Side-chain recognition in an antibody Fv designed against acylphosphatase

The target, acylphosphatase: MDKKKRVHLIINGMVQGVCFRMETQRTAKSEGVFGWVRNLSNGDVEALLEGDEDAVNAVIQWCHQGPSFSRVDEVIIEDQEYQGEFQDFKITY

The starting Fv, numbered sequentially along each chain: VH: EVQLVQSGAEVKKPGESLKISCKGSGYSSTYHWIAWVRQMPGKGLEWMGMILPLVNVIRYSPSFQGQVTISADKSITTAYLQWSSLKASDTAMYYCARVDQDRGGAFLYWGQGTLVTVSS VL: DIVMTQTPLSSPVTLGQPASISCRSSQSLLHRNGETKLSWLQQRPGQPPRLLIYKVSNRLSGVPDRFSGSGAGTDFTLKISRVEAEDVGVYYCMQKFGRTYTFGGGTKVEIK

Co-folded model of the target and the binder:
């Protein structure tokens, strides 16, 4: 059963200037997850993930790790109702 | 009503293994970290670590890294704390708590505690 | 690890009088985003801990208004304006900074 999932993430730590957005995009595309990722002015990274539940969970798990030069202190996860809104995964600004 | 119900008290001998549980109810499983807290007899509270069952991410206190194993079964909304070989110094009350990220990571809901007694 | 030092260790108080509990951290708890993740817990005799205050000064719904929290940086205070018999127990501060939590050593409040 292909349960669908949509989540909003706030990623806190040493997460900007370390290729976080690029690697999130790469990971999301490899898992077939759609949505977007961006930097926030307070130093956090924000993402919206939408897709199959197992694929979205794999990206969430990766976000707790992050790129080699990052330090991920916290990932705040908010469940949202699936919309089927996205066809790609983009870095936004 | 959110509840955390822990497994019952344990009386063990040094060297034995043990796995205690913390079952949540009254909320959808998934996005909630479950923390484990030790309280030695007559002593204060110590954070041991926590798990996010949704994606099986585990964080340990440096003092407890390698001393215990934290795990979960998200299908039954249950977190576990386990020892491979108990010591007398493991005698304590063990609490689980659900972390509330909206309240700055405070421990809003607590289990009733599991008393573990390890004696020869 | 951030060390949380509570004082006093014991606070015997006459019924109806105030109590003040101090918690000091070994480094600033102010996050880059402006938050301070400092909580206060109450543990009555024979009971699990109970959350009273989160983010320094926010009283949880159902907690009496005689409890108040304050502080910033490294210095935090829990005050009980008029101690009642039901307030007997041990009070802990708890912090989150980065990935880990630490508790203060506890302050026992008792009626003298």
């Amino acid at each position: 059963m292909d349960k669908k999932k949509r989540v909003h993430l706030i990623i806190n730590g040493m997460v900007q200037g370390v290729c976080f957005r690029m690697e999130t995009q790469r990971t999301a595309k490899s898992e077939g997850v759609f949505g977007w990722v961006r930097n926030l002015s307070n130093g956090d990274v924000e993402a919206l993930l939408e897709g199959d539940e197992d694929a979205v969970n794999a990206v969430i798990q990766w976000c707790h790790q992050g790129p080699s030069f990052s330090r991920v202190d916290e990932v705040i996860i908010e469940d949202q109702e699936y919309q089927g809104e996205f066809q790609d995964f983009k870095i936004t600004y | 009503e959110v509840q955390l119900v822990q497994s019952g008290a344990e009386v063990k001998k040094p060297g034995e293994s043990l796995k205690i549980s913390c079952k949540g109810s009254g909320y959808s499983s998934t996005y909630h970290w479950i923390a484990w807290v030790r309280q030695m007899p007559g002593k204060g509270l110590e954070w041991m670590g926590m798990i996010l069952p949704l994606v099986n991410v585990i964080r340990y206190s440096p003092s407890f890294q390698g001393q215990v194993t934290i795990s979960a079964d998200k299908s039954i909304t249950t977190a576990y704390l386990q020892w491979s070989s108990l010591k007398a110094s493991d005698t304590a009350m063990y609490y689980c708590a659900r972390v509330d990220q909206d309240r700055g990571g405070a421990f809003l809901y607590w289990g009733q505690g599991t008393l573990v007694t390890v004696s020869s | 690890d951030i060390v949380m030092t509570q004082t006093p260790l014991s606070s015997p108080v006459t019924l109806g009088q105030p109590a003040s509990i101090s918690c000091r951290s070994s480094q600033s708890l102010l996050h880059r985003n402006g938050e301070t993740k400092l909580s206060w817990l109450q543990q009555r005799p024979g009971q699990p801990p109970r959350l009273l205050i989160y983010k320094v000064s926010n009283r949880l719904s159902g907690v009496p208004d005689r409890f108040s929290g304050s502080g910033a940086g490294t210095d935090f205070t829990l005050k009980i304006s008029r101690v009642e018999a039901e307030d007997v127990g041990v009070y802990y501060c708890m912090q989150k900074f980065g990935r880990t939590y630490t508790f203060g050593g506890g302050t026992k409040v008792e009626i003298k």

All structures and binding effects described here are computed predictions, and none has been measured.

1. Light-chain R99->G, in CDR-L3, is predicted to be tolerated. The arginine hydrogen-bonds to the backbone of target V72 and rests against target D73, whereas glycine only grazes D73. These contacts apparently contribute little net benefit, perhaps because holding a long, flexible side chain in place has a cost. With nothing gained, the starting Fv remains the parent sequence.

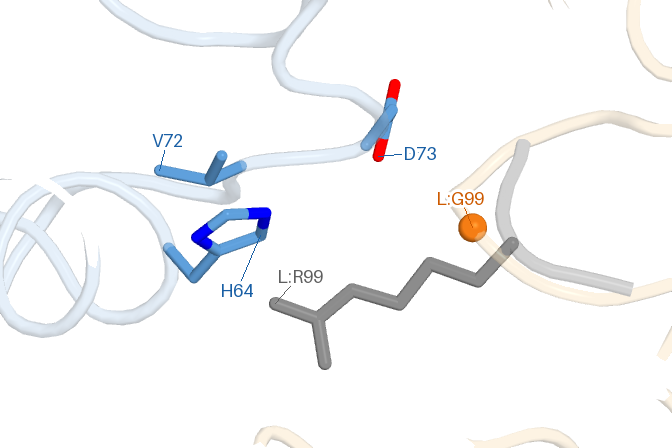
Light-chain R99->G beside target H64, V72 and D73, with the old side chain in gray, the new in orange and target residues in blue. Only one of the repeated predictions is pictured each time, with dashes for its possible hydrogen bonds; the discussion ignores those that don't recur across predictions.

2. With heavy-chain V57->A, in CDR-H2, the modelled interaction gets weaker. Both residues lie against H64 on a target helix, so the contact itself survives. Alanine lacks valine's branches, however, and probably covers less of the histidine ring. Valine stays.

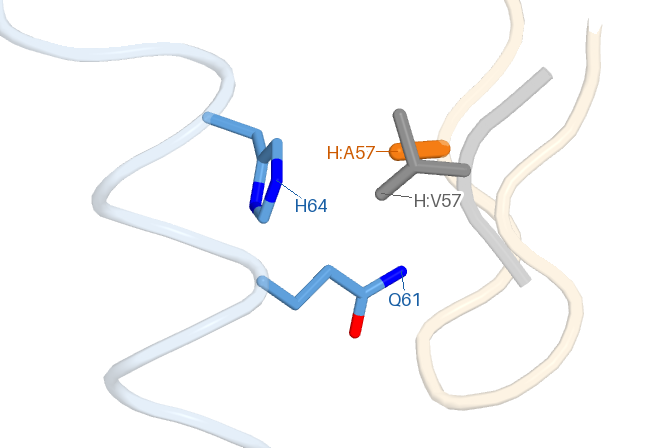
Heavy-chain V57->A beside target Q61 and H64.

3. Heavy-chain V57->S is predicted to be severely damaging. Where valine sits against target H64, the serine variant has no reliable docking arrangement, so its contacts cannot be read. A small polar group is plausibly a poor substitute for a nonpolar surface facing the ring. The mutation is dropped.

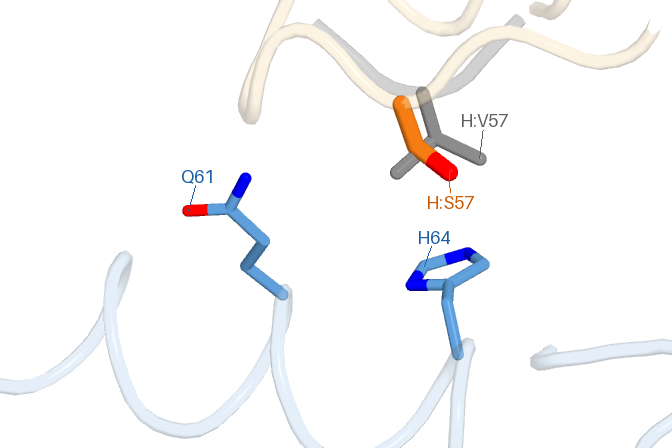
Heavy-chain V57->S with target Q61 and H64.

4. Heavy-chain Q101->R, in CDR-H3, is predicted to diminish binding sharply. Glutamine lies along a target strand, hydrogen-bonding to the backbone of V75 and touching I76. The arginine variant cannot be placed on the target with confidence. Its longer side chain and bulky, charged tip may not fit so close to the strand, and glutamine is retained.

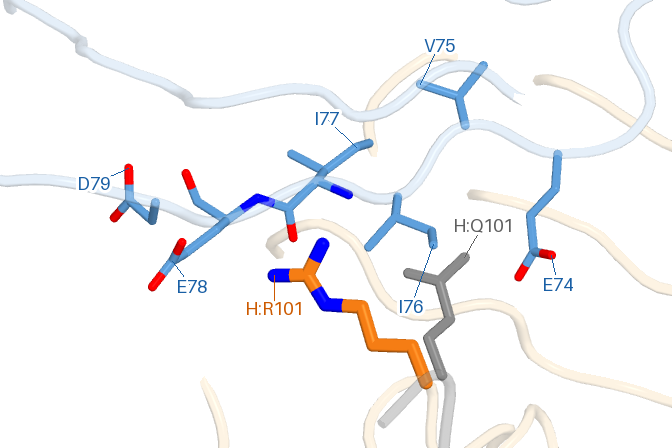
Heavy-chain Q101->R, overlaid on the parent pose, with target residues E74 through D79.

5. Heavy-chain G105->S, also in CDR-H3, is predicted to boost binding. Glycine has no consistent contact with the target, while serine hydrogen-bonds to the strand residue E74. Nearby, heavy-chain Q101 also gains a hydrogen bond to target E74, and light-chain K96 gains one to the backbone of target D73. A small hydroxyl suits a carboxylate partner, and here it may help organize the surrounding polar groups as well. The mutation enters the parent sequence.

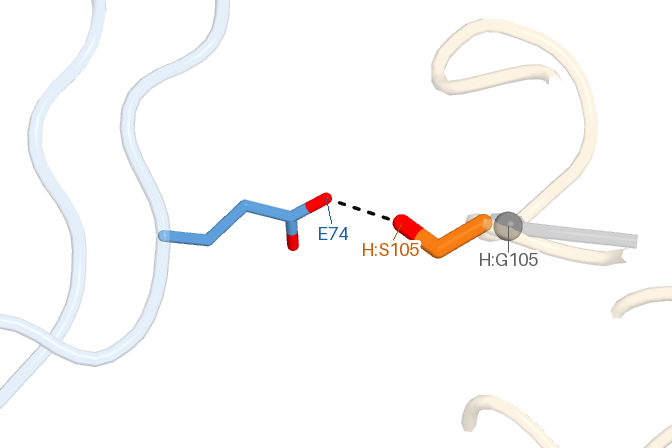
Heavy-chain G105->S beside target E74.

6. Heavy-chain V57->I leaves the modelled interaction essentially unchanged. Isoleucine meets target H64 as valine does, although heavy-chain W33 loses its own contact with that histidine. A branched hydrocarbon seems to be what matters, with the extra carbon offering no net return. The parent sequence keeps valine.

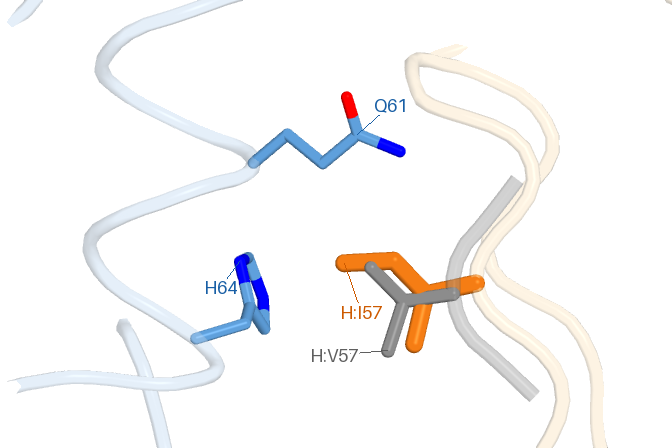
Heavy-chain V57->I near target Q61 and H64.

7. Light-chain N33->Y, in CDR-L1, is predicted to diminish binding. Asparagine touches the target loop residue N42; tyrosine both contacts and hydrogen-bonds to target N42 and D44. Its neighbor, light-chain R32, also engages this region more closely and forms a salt bridge with D44. Elsewhere, heavy-chain Q101 and light-chain K96 lose their hydrogen bonds to the target backbone at V75 and D73, respectively. The local gains seem to cost a more valuable fit along the strand, and the mutation is not kept.

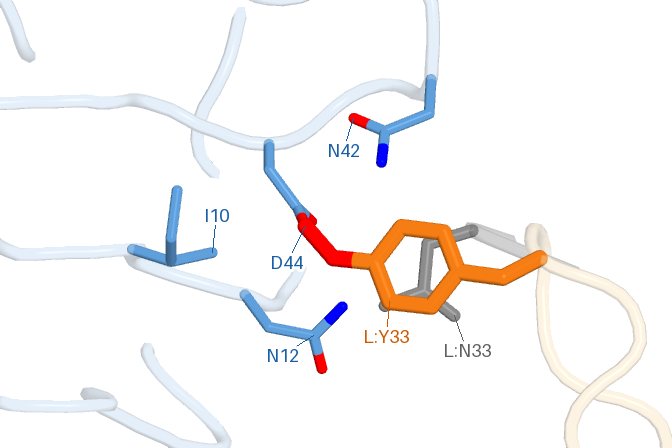
Light-chain N33->Y with target I10, N12, N42 and D44.

8. Light-chain R99->K is predicted to be neutral. Lysine keeps the positive charge and stays against target V72, but gives up arginine's hydrogen bond to that residue's backbone. Together with the glycine variant, this suggests that the bond is dispensable. The parent sequence is unchanged.

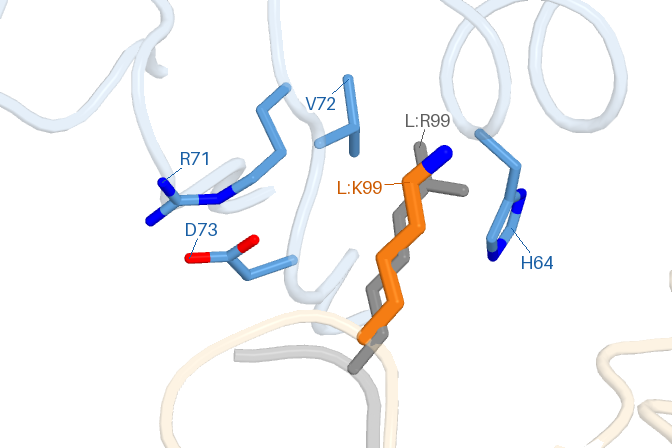
Light-chain R99->K near target H64, R71, V72 and D73.

9. Heavy-chain V57->K makes the modelled interaction weaker. Valine's packing against target H64 gives way to glancing contact with H64 and Q65. Heavy-chain W33 also leaves H64, and heavy-chain V55 loses both its contact with target N57 and its backbone hydrogen bond to target Q61. A flexible, charged residue appears to unsettle the wider patch facing the helix, so valine again stays.

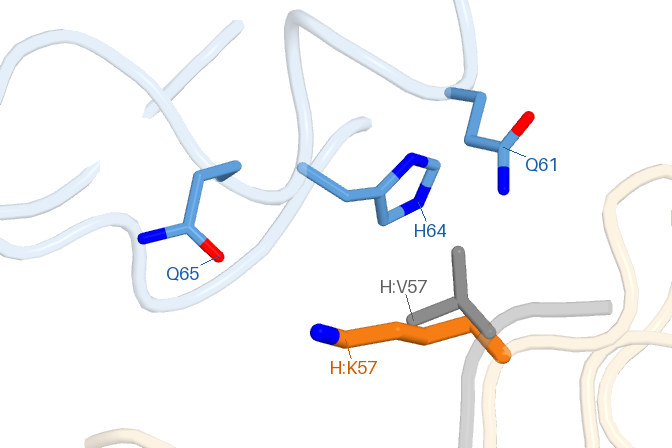
Heavy-chain V57->K with target Q61, H64 and Q65.

10. Light-chain R32->Y, in CDR-L1, is predicted to be highly damaging. In the current parent sequence, arginine only brushes target G13, M14 and N42. Tyrosine hydrogen-bonds to target D44 and the G13 backbone and lies against N42 and G43, but the Fv shifts on the target. Making room for the rigid ring may compromise the fit elsewhere. Arginine is retained.

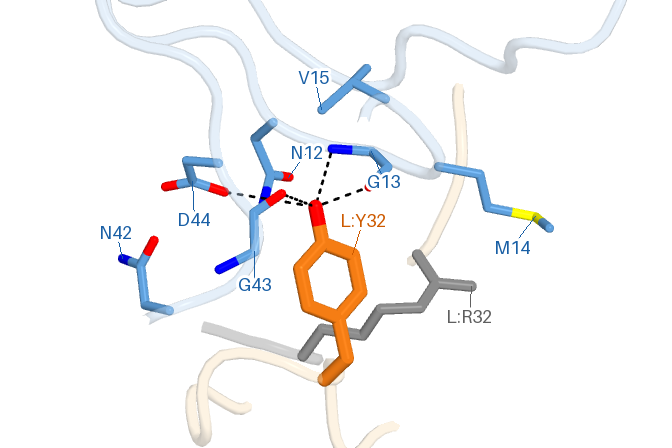
Light-chain R32->Y among target N12 through V15 and N42 through D44.

11. Heavy-chain Q101->R, now tried with heavy-chain S105 present, again makes the modelled interaction much weaker. Here glutamine hydrogen-bonds to target E74 and the V75 backbone while resting on I76, and the variant once more yields no dependable placement. A nearby acidic residue is evidently not enough to make this a good site for arginine. The mutation is set aside.

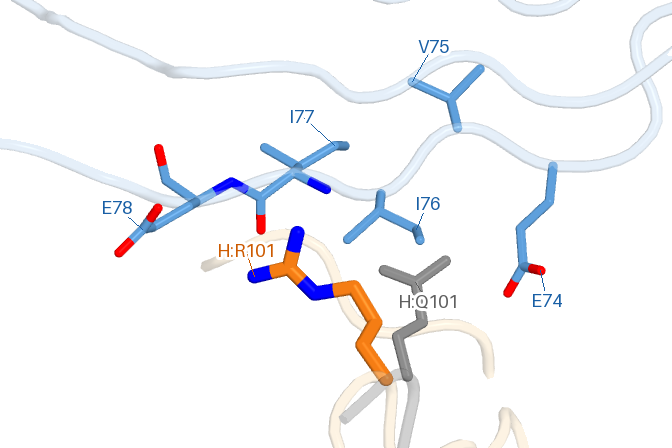
Heavy-chain Q101->R, overlaid on the parent pose, with target residues E74 through E78.

12. Light-chain N33->H is predicted to be damaging. Histidine preserves the contact with target N42 and adds hydrogen bonds to N42 and D44. Salt bridges also appear between light-chain R32 and target D44, and between light-chain K96 and target E74. Meanwhile, heavy-chain Q101 loses its hydrogen bonds to target E74 and the V75 backbone, and heavy-chain Y31 parts from target K5. As with tyrosine, a ring here seems to favor light-chain contacts at the heavy chain's expense. Asparagine stays.

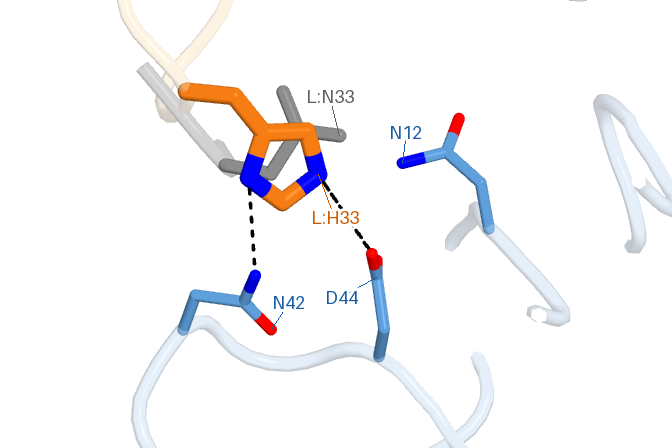
Light-chain N33->H beside target N12, N42 and D44.

13. With light-chain R32->L, predicted binding falls steeply. Leucine settles against target M14 in place of arginine's faint contacts with G13, M14 and N42, and light-chain N33 loses touch with N42. These small changes do not explain so large an effect. Since tyrosine also fares badly, arginine's charge or flexible reach near target D44 may matter more than its direct contacts suggest. The mutation is dropped.

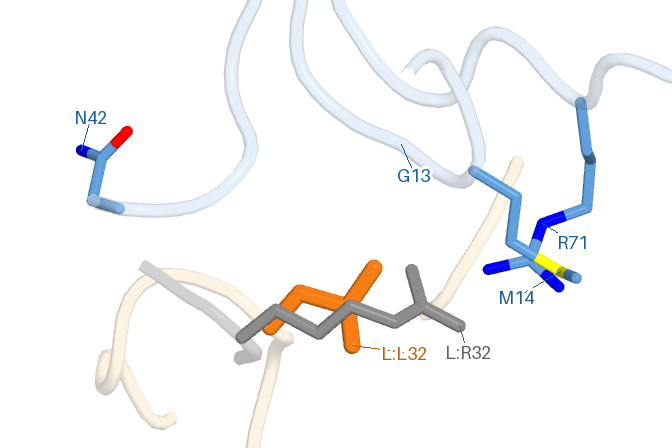
Light-chain R32->L with target G13, M14, N42 and R71.

14. Light-chain F97->L, in CDR-L3, is predicted to be advantageous. Phenylalanine makes no persistent target contact, and leucine scarcely reaches target D73, so the contacts do not account for the gain. The smaller side chain might let the loop sit more comfortably. Leucine joins heavy-chain S105 in the parent sequence.

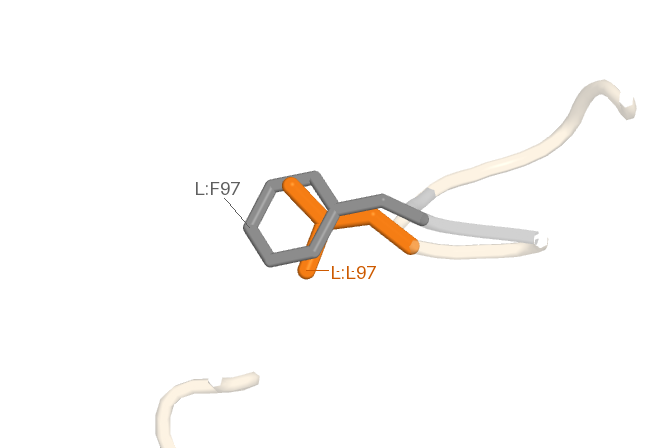
Light-chain F97->L, with no target residue close enough to be drawn.

15. Heavy-chain Q101->M is predicted to be tolerated. Methionine maintains the packing against target I76 but gives up glutamine's hydrogen bonds to target E74 and to the backbone of V75 and I77. Light-chain K96 gains a salt bridge with E74, which, along with a more hydrophobic match to I76, may offset the loss. The position thus appears to accept slender, uncharged side chains of either polarity. As there is no improvement, glutamine remains.

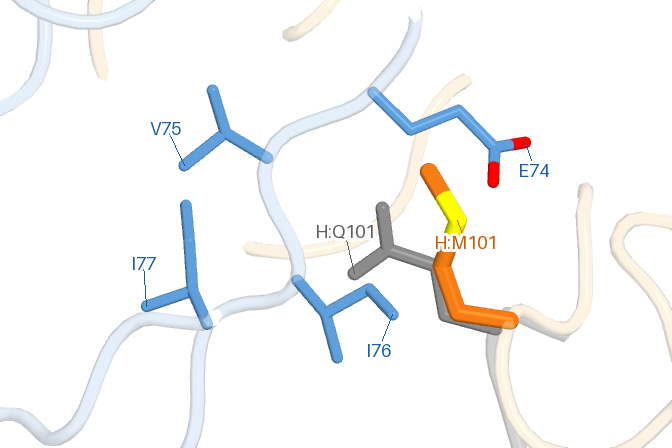
Heavy-chain Q101->M alongside target E74, V75, I76 and I77.

16. With heavy-chain D102->F, in CDR-H3, the modelled interaction gets stronger. Aspartate has no stable partner on the target, whereas phenylalanine lies across the strand residues I76 and E78. The ring probably covers the isoleucine and the hydrocarbon stem of the glutamate. Removing a negative charge beside this acidic strand may also help, and the trial does not separate the two effects. The mutation is kept.

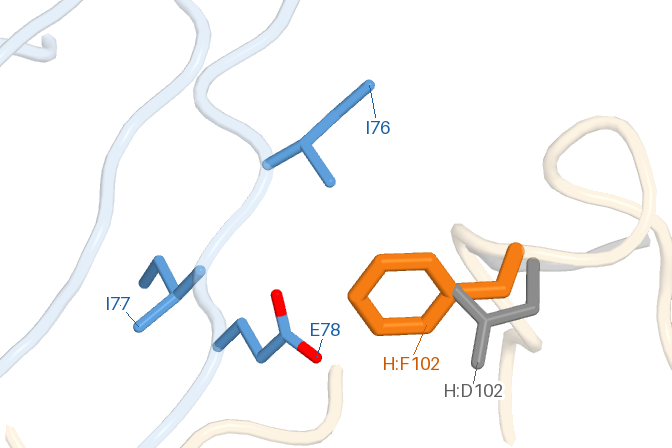
Heavy-chain D102->F beside target I76, I77 and E78.

The best design combines heavy-chain G105->S + light-chain F97->L + heavy-chain D102->F. Its interface is modelled with confidence, and it is predicted to bind far better than the starting Fv.

Its sequence: VH: EVQLVQSGAEVKKPGESLKISCKGSGYSSTYHWIAWVRQMPGKGLEWMGMILPLVNVIRYSPSFQGQVTISADKSITTAYLQWSSLKASDTAMYYCARVDQFRGSAFLYWGQGTLVTVSS VL: DIVMTQTPLSSPVTLGQPASISCRSSQSLLHRNGETKLSWLQQRPGQPPRLLIYKVSNRLSGVPDRFSGSGAGTDFTLKISRVEAEDVGVYYCMQKLGRTYTFGGGTKVEIK

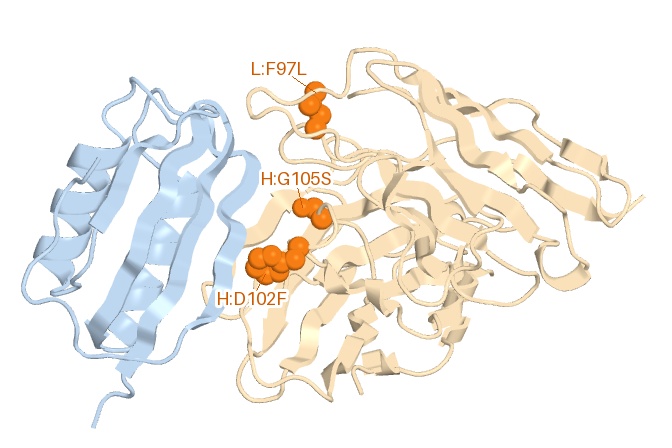
The whole final complex, with the target in pale blue, the Fv in pale orange and the side chains that differ from the start as orange spheres.

The predictions favor a binder that follows the target strand from V72 to D79 with a mixture of polar and nonpolar groups. Target E74 takes hydrogen bonds from heavy-chain S105 and Q101 and a salt bridge from light-chain K37, while light-chain H31 and K96 hydrogen-bond to target D73. Farther along, aromatic rings suit the surface: heavy-chain F102 covers target I76 and E78, and heavy-chain Y31, which is never varied, contacts target K5, V7, I60, I77 and D79. Heavy-chain position 101 accepts glutamine or methionine, but arginine is strongly disfavored.

On the target helix, heavy-chain W33, L54, V55 and V57 form a largely nonpolar patch, and the models prefer valine or isoleucine at position 57 to alanine, serine or lysine. In the light chain, they favor arginine at 32, asparagine at 33 and leucine over phenylalanine at 97, while position 99 is permissive. They argue against aromatic rings at light-chain 32 and 33, where added contacts around target N42 and D44 come with a shifted pose or lost hydrogen bonds along the strand.